Designing a minibinder against 8-oxo-dGTP diphosphatase

How does a small helical protein grip a surface where exposed strands present aromatic and aliphatic side chains, with lysines and glutamates close by? It has to bury nonpolar surface without stranding those charges away from water. That is the problem at this site on an alphaproteobacterial 8-oxo-dGTP diphosphatase.

The target sequence: MVNKKPIVYVSTCAIIDSNDKILITSRENRNDFSNCWEFPGGKIEENETPEECLIRELKEEINIDVSNKCIAPIGFSSHEYKNFHIVLMLYVTRKWEGKLQANERNNLKWVSYNELKKHKMPEANSNFFPIIFELI

The starting binder, 74 residues long: MRPEIRIAMFAMLIKQLEFFLRNAGLSEEDYQAALAALRRANARGENPHQVFRPLRRFFLRNGRFPFFRRRRRR

A model of the two together, with the target as the first chain:
């Protein structure tokens, strides 16, 4: 038996407000008590670009409309987990329309860069900290 | 970095380049030049993070993204 470890492609976003606070989210649908924070985003589907995925996920998860002219790719990360490899694309935006709020069972939190580093995050996400620091 | 992950990361960079061709005014000539450079870097086994950094500047300059921090404080 040969298990080929699948590659999962994910788009995420550093959403930065006018005070240089960064939005992070955690999911309430986990049954363990290990609260893990992440940048908003999700898995890229076969029929969409990474940017289309990001825009769709931001609308679905946090109720904002982001123009493709208001996002920019700032990095990517990869990490090997036991059962899959992840390739994670990071975008940045400082401009959106709509009232930012959770549409799913998740928590939203605005944090400074120093607070960001104190939160438990998947390694694929925390690899982005130096890149985000350069922007704030 | 494992070759399959390097190849996957370059494939995502190519998708980003295609996005800029379609949506951000990248000329066909610039697209083909950047695509050839990405394909060459991938064939040479280059680190995609090192290749991305100059492409990021290229994307930001040509994409006109004024919402980024306009100056850095020291």
């Amino acid at each position: 038996m040969v298990n080929k470890k699948p590659i999962v492609y994910v788009s995420t976003c550093a959403i930065i407000d006018s005070n240089d606070k960064i939005l992070i989210t955690s999911r309430e649908n986990r049954n363990d008590f290990s609260n893990c924070w992440e940048f908003p985003g999700g898995k890229i589907e076969e029929n969409e670009t990474p940017e289309e995925c990001l825009i769709r996920e931001l609308k679905e998860e946090i109720n904002i409309d982001v123009s493709n002219k208001c996002i920019a790719p700032i990095g990517f990360s990869s990490h090997e987990y036991k059962n899959f490899h992840i390739v994670l694309m990071l975008y940045v935006t400082r401009k959106w329309e709509g009232k930012l709020q959770a549409n799913e069972r998740n928590n939203l939190k605005w944090v400074s860069y120093n607070e960001l580093k104190k939160h438990k995050m998947p390694e694929a996400n925390s690899n982005f900290f130096p890149i985000i620091f350069e922007l704030i | 970095m494992r070759p399959e992950i390097r190849i996957a990361m370059f494939a995502m960079l190519i998708k980003q380049l295609e996005f800029f061709l379609r949506n951000a005014g990248l000329s066909e000539e610039d697209y083909q030049a950047a695509l050839a450079a990405l394909r060459r870097a991938n064939a040479r086994g280059e680190n995609p993070h090192q290749v991305f950094r100059p492409l990021r500047r290229f994307f930001l300059r040509n994409g006109r993204f004024p919402f980024f921090r306009r100056r850095r404080r020291r």

Every structure here is predicted, and every effect on binding is computed from those models rather than measured. Each design is compared with the baseline, the best so far, and its mutations carry forward only if it comes out ahead. Mutations are always in the binder, and the residues they touch are the target's.

What do you expect from Ile5Tyr/Phe68Asn? Ile5, in helix 1, touches target Ile7 and His85, while loop residue Phe68 touches Ala72 and Val92.

Result: Computed binding goes down, and the binder cannot be placed reliably. Crowding at position 5 or lost nonpolar contact at 68 could be responsible.

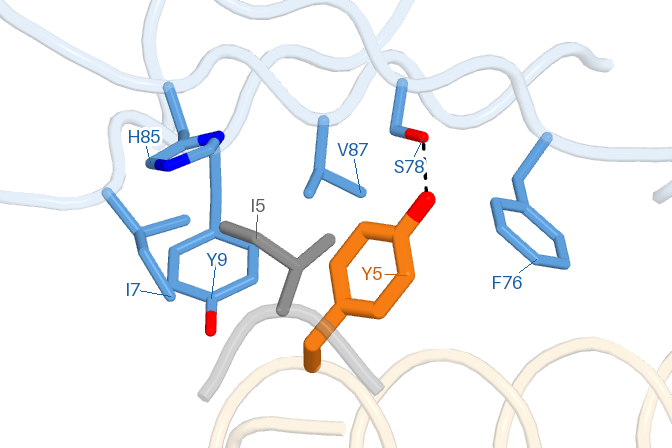
Ile5Tyr near target Ile7 and His85, with the old side chain gray, the new one orange and target residues blue. Throughout, dashed lines are the polar contacts of just the one model drawn; only those that persist from model to model count as bonds in the text.

What about Phe19Met/Arg56Met? Phe19, in helix 1, lies against target Glu51. Arg56, in helix 3, touches Ile74 and forms a salt bridge with Glu134.

Result: The design falls far behind in the prediction, with no dependable structure. Methionine cannot keep that salt bridge, though either mutation may contribute.

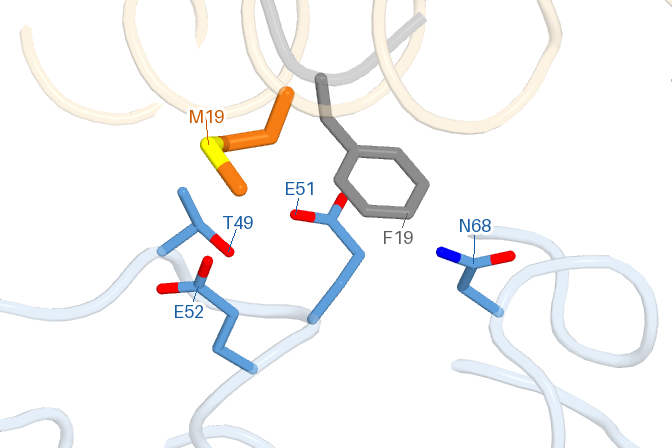
Phe19Met overlaid on the earlier pose, near target Glu51.

Does Phe68Leu/Arg69Ser matter? Phe68 rests on target Ala72 and Val92, and its loop neighbor Arg69 sits near another positive charge, target Arg94.

Result: Computed binding is essentially unchanged. Leu68 keeps only Val92, and Ser69 has no lasting partner. Relieved repulsion may offset the lost contact, or both may matter little.

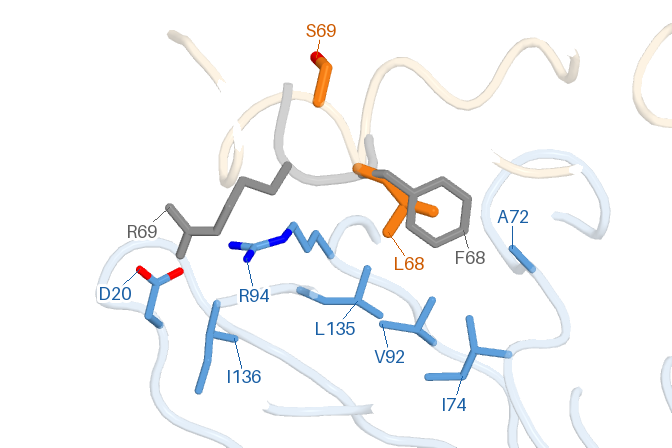
Phe68Leu/Arg69Ser near target Ala72, Val92 and Arg94.

How does Ile5Thr/Phe59Tyr fare? Ile5 meets target Ile7 and His85, whereas Phe59, in helix 3, has no consistent target contact.

Result: The calculation disfavors it and leaves the pose uncertain. Threonine may be too small and polar beside Ile7, but its effect is not isolated.

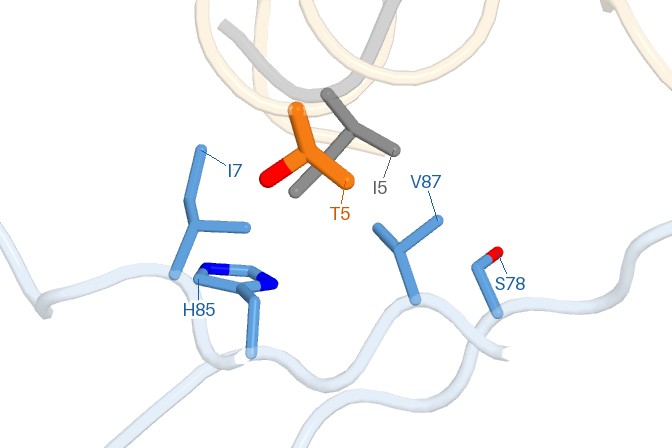
Ile5Thr near target Ile7, His85 and Val87.

What follows from Gln16Leu/Arg69Met? Gln16, in helix 1, touches target Pro73 and Met89, and Arg69 lies near Arg94.

Result: The prediction stays about level. Leu16 touches only Pro73, and Met69 finds no steady partner. Binder Met9 and Met12 pick up Ser77 and Phe76, respectively, without evident net benefit.

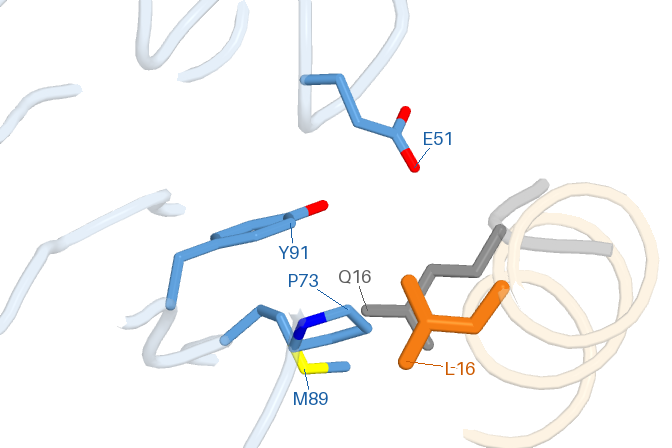
Gln16Leu near target Pro73 and Met89.

What does Arg56Leu do alone, given the arginine's contacts with target Ile74 and Glu134?

Result: The modelled interaction gets weaker, and no reliable pose emerges. Leucine is nonpolar and shorter, suggesting that arginine's charge or reach matters.

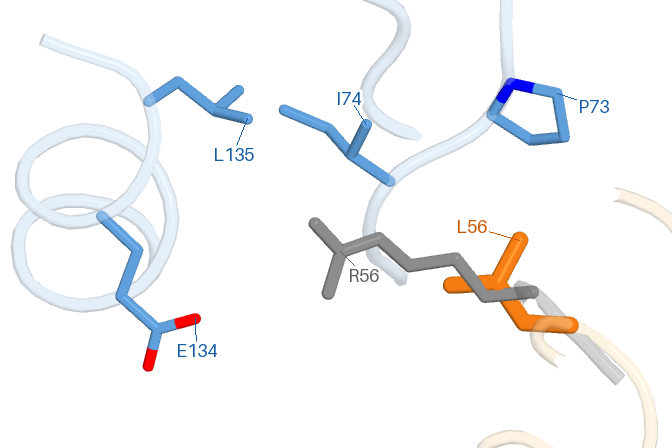
Arg56Leu near target Ile74 and Glu134.

Where would you put Arg2Val/Leu60Lys? Loop residue Arg2 pairs with target Glu80 and touches His85. Leu60, in helix 3, has no regular target partner.

Result: It comes out behind in the prediction, its placement unclear. Losing the salt bridge could be costly, as could a new charge in helix 3.

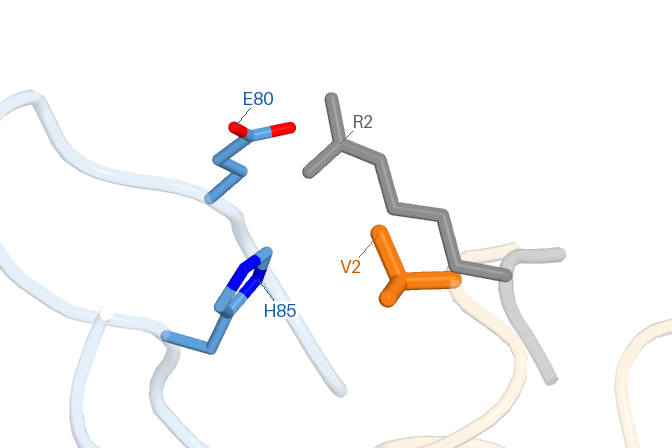
Arg2Val near target Glu80 and His85.

And Gln16Met/Phe68Leu? Gln16 lies on target Pro73 and Met89, and Phe68 on Ala72 and Val92.

Result: Computed binding goes up, and this becomes the baseline. Met16 keeps both partners, while Leu68 keeps Val92. A flexible nonpolar chain plausibly suits this patch better than an amide, and it retains the Met89 contact that leucine missed. Phe68Leu appeared earlier in a neutral pair, which points toward Met16 without proving it.

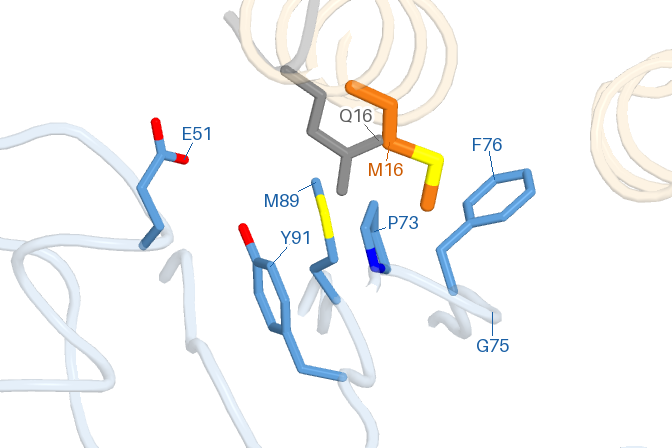
Gln16Met near target Pro73, Met89 and Tyr91.

What happens with Met12Phe? This helix 1 methionine now touches target Tyr9, Val87 and Met89.

Result: The calculation favors it, so Phe12 joins the baseline. The pose shifts, and the ring meets Pro73, Gly75, Phe76, Met89 and Tyr91. Glycine has no side chain, which probably leaves room for a flat ring among nonpolar neighbors. Binder Arg2 trades its Glu80 salt bridge for contact with Ile7 and a hydrogen bond to the Lys5 backbone, and binder Glu4 pairs with Lys4.

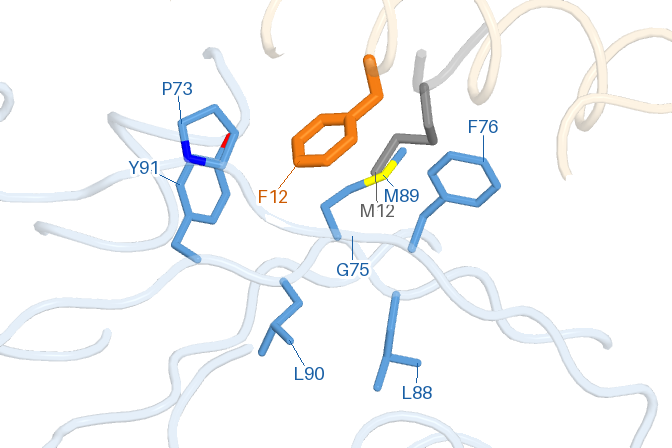
Met12Phe near target Gly75, Phe76, Met89 and Tyr91.

How about Ala8Pro/Arg56Lys? Ala8, in helix 1, touches target Tyr9, and Arg56 now rests on Ile131.

Result: The predicted effect is strongly negative, with no trustworthy pose. Proline lacks the amide hydrogen a helix needs and may distort helix 1, so lysine cannot be judged separately.

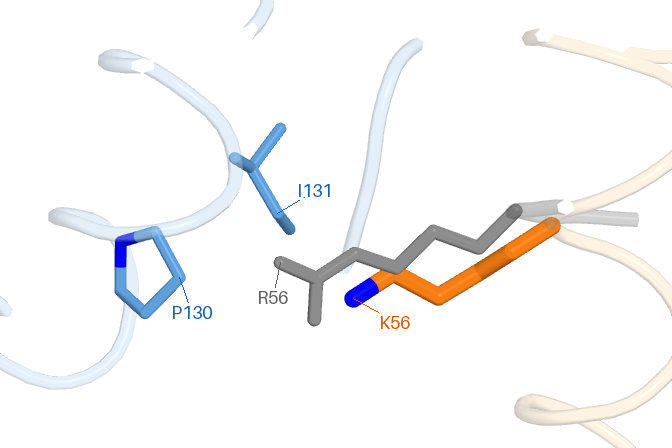
Arg56Lys overlaid on the earlier pose, near target Pro130 and Ile131.

What of Pro48Arg/His49Tyr, in helix 3, where both original residues lean on target Phe76?

Result: Computed binding drops sharply, and the complex is poorly defined. Two larger side chains may disturb the fit around that ring.

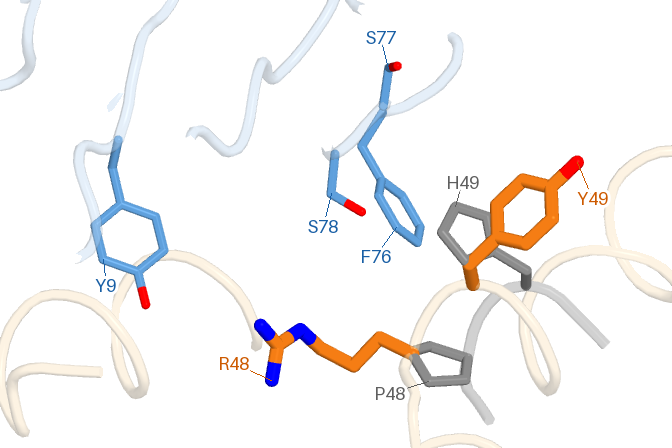
Pro48Arg/His49Tyr near target Phe76, Ser77 and Ser78.

Which way does Phe12Thr/Arg56Phe go? Phe12 covers the target patch around Gly75, and Arg56 touches Ile131.

Result: The modelled interaction gets much weaker. In a shifted pose, Thr12 retains only Met89 and Phe56 touches Ile74. Binder Arg57 pairs with Glu134, but the links to target Lys4 and Lys5 disappear. Uncovering the patch probably explains part of the loss.

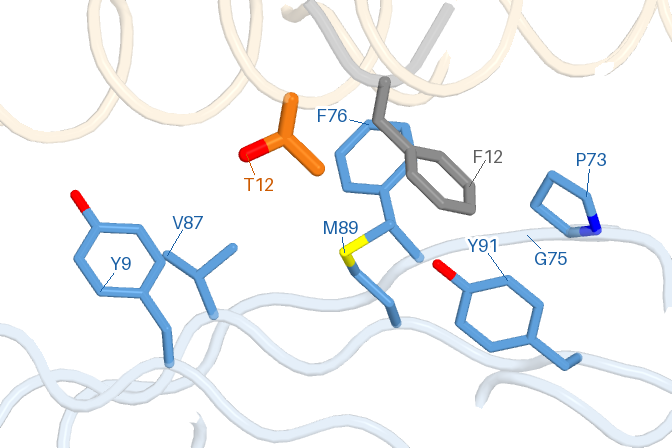
Phe12Thr near target Gly75, Phe76 and Met89.

What would Gln50Arg/Leu60Arg do in helix 3? Gln50 has no stable target contact, while Leu60 now touches Glu134.

Result: It is heavily disfavored by the calculation. Without a reliable pose, contacts cannot explain why, but a nearby glutamate evidently does not guarantee a gain from added arginines.

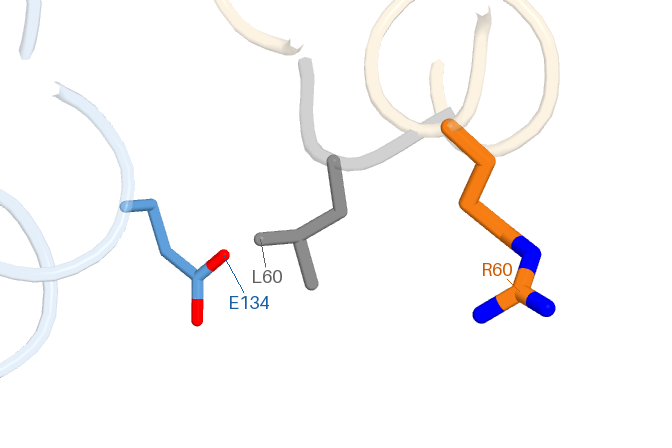
Leu60Arg overlaid on the earlier pose, near target Glu134.

How does Phe12Ile/Leu13Ile compare? Both original helix 1 residues touch target Phe76, and Phe12 also spans the patch beside it.

Result: The predicted effect is negative. Ile13 keeps Phe76, but Ile12 returns to methionine's old partners, Tyr9, Val87 and Met89. Nonpolar character alone seems not to replace the ring's shape.

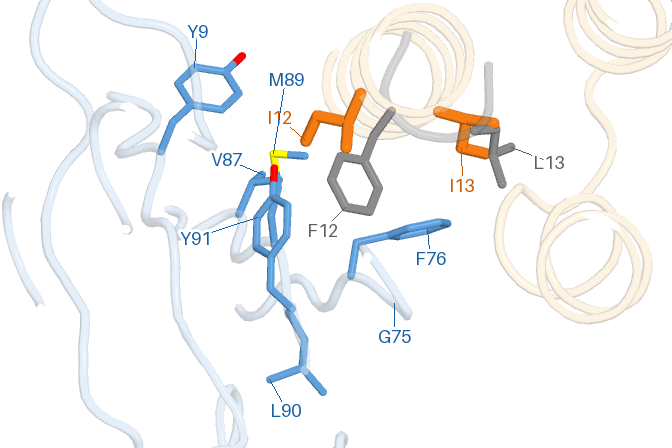
Phe12Ile/Leu13Ile near target Tyr9, Phe76 and Met89.

What is your guess for Ala8Ile/Arg56Ile, with Ala8 on target Tyr9 and Arg56 on Ile131?

Result: The design comes out behind in the prediction. Both contacts survive, Ile56 adds Ile74, and binder Arg57 pairs with Glu134. However, binder Lys15 loses its salt bridge to Glu51, which may help outweigh those gains.

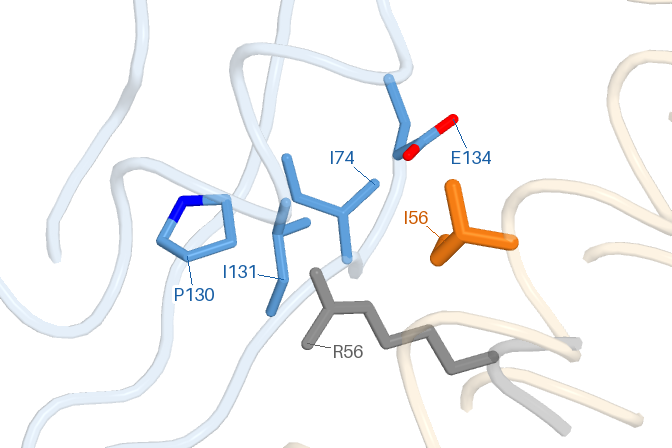
Arg56Ile near target Ile74, Ile131 and Glu134.

What comes of Leu68Val, where the loop leucine currently touches target Arg94?

Result: Computed binding holds about steady, and Leu68 stays. Valine touches Leu135 instead, suggesting that this position can exchange partners at little cost.

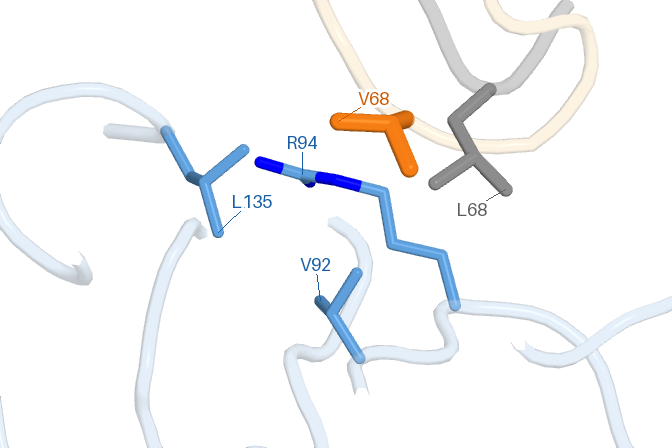
Leu68Val near target Arg94 and Leu135.

What about Lys15Arg/Phe52Leu? Lys15, in helix 1, pairs with target Glu51, and Phe52, in helix 3, covers Gly75 and Phe76.

Result: The modelled interaction gets stronger, and both mutations enter the baseline. Arg15 keeps the salt bridge and touches Pro50, while Leu52 retains both partners. Binder Phe19 and Asn23 gain Lys69, and Arg56 regains Ile74. Arginine's reach or leucine's smaller bulk may let the helices settle better, but the two are not separated.

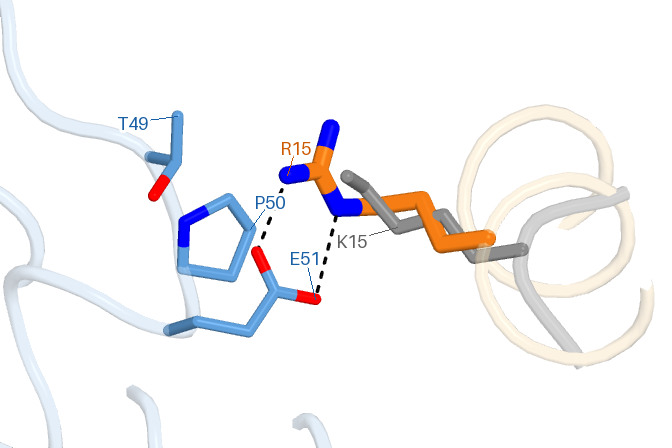
Lys15Arg near target Pro50 and Glu51.

And Phe19Trp/His49Phe? Phe19 now lies along target Lys69, Ile71, Ala72 and Pro73, and His49 touches Phe76.

Result: Computed binding goes down. Trp19 keeps those partners and adds hydrogen bonds to the backbone of Asn68 and Ile71, while Phe49 moves to Gly75 and Ile131. Target Phe76 also loses binder Leu13 and Pro48 while gaining Ile5 and Ala8, a rearrangement that may cost more than the hydrogen bonds return.

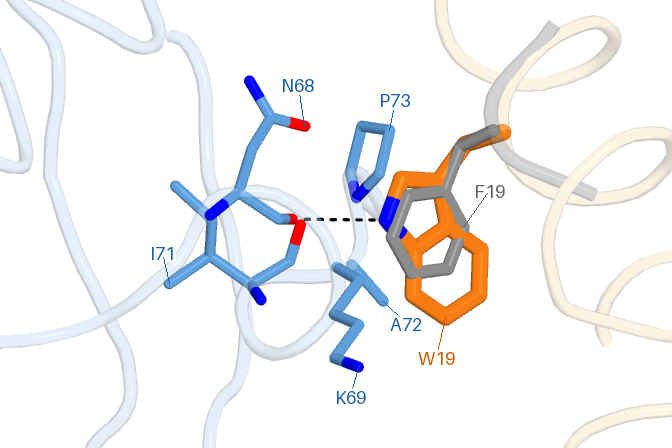
Phe19Trp near target Asn68, Lys69 and Ile71.

The best design overall carries Met12Phe/Lys15Arg/Gln16Met/Phe52Leu/Phe68Leu. It comes out far ahead of the start in the prediction, with a confidently modelled interface.

Its sequence: MRPEIRIAMFAFLIRMLEFFLRNAGLSEEDYQAALAALRRANARGENPHQVLRPLRRFFLRNGRFPFLRRRRRR

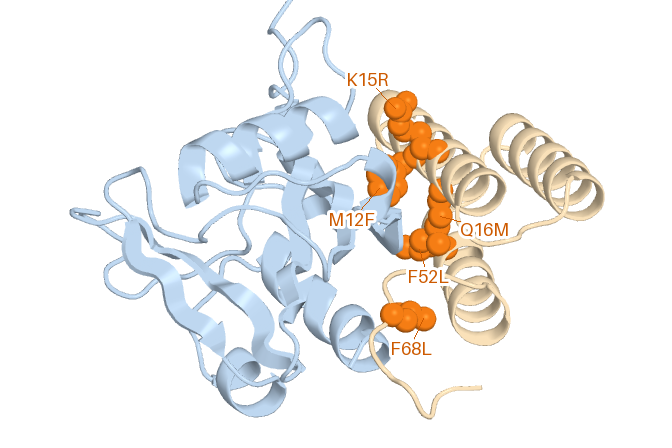
The whole final complex, with the target pale blue, the binder pale orange and side chains that differ from the start as orange spheres.

So what does this target want? The predictions favor nonpolar cover over target Pro73, Gly75, Phe76 and Met89. On the binder, phenylalanine at 12 has the clearest support, with methionine at 16 and leucine at 52 each favored as part of a pair. Leu13, Pro48 and His49 help surround target Phe76, while Ile5 and Phe19 extend the contact along helix 1. At the edges, the favored design pairs binder Glu4 with Lys4, Arg15 with Glu51, and Arg56 and Arg57 with Glu134. Binder positions 68 and 69 appear more tolerant.

The predictions argue against replacing Arg56, since every design that does so falls behind, although only leucine is tested alone. On the less certain evidence of paired mutations, they also discourage removing the ring at 12, putting proline at 8, adding positive charge at 60, and disturbing the residues around target Phe76.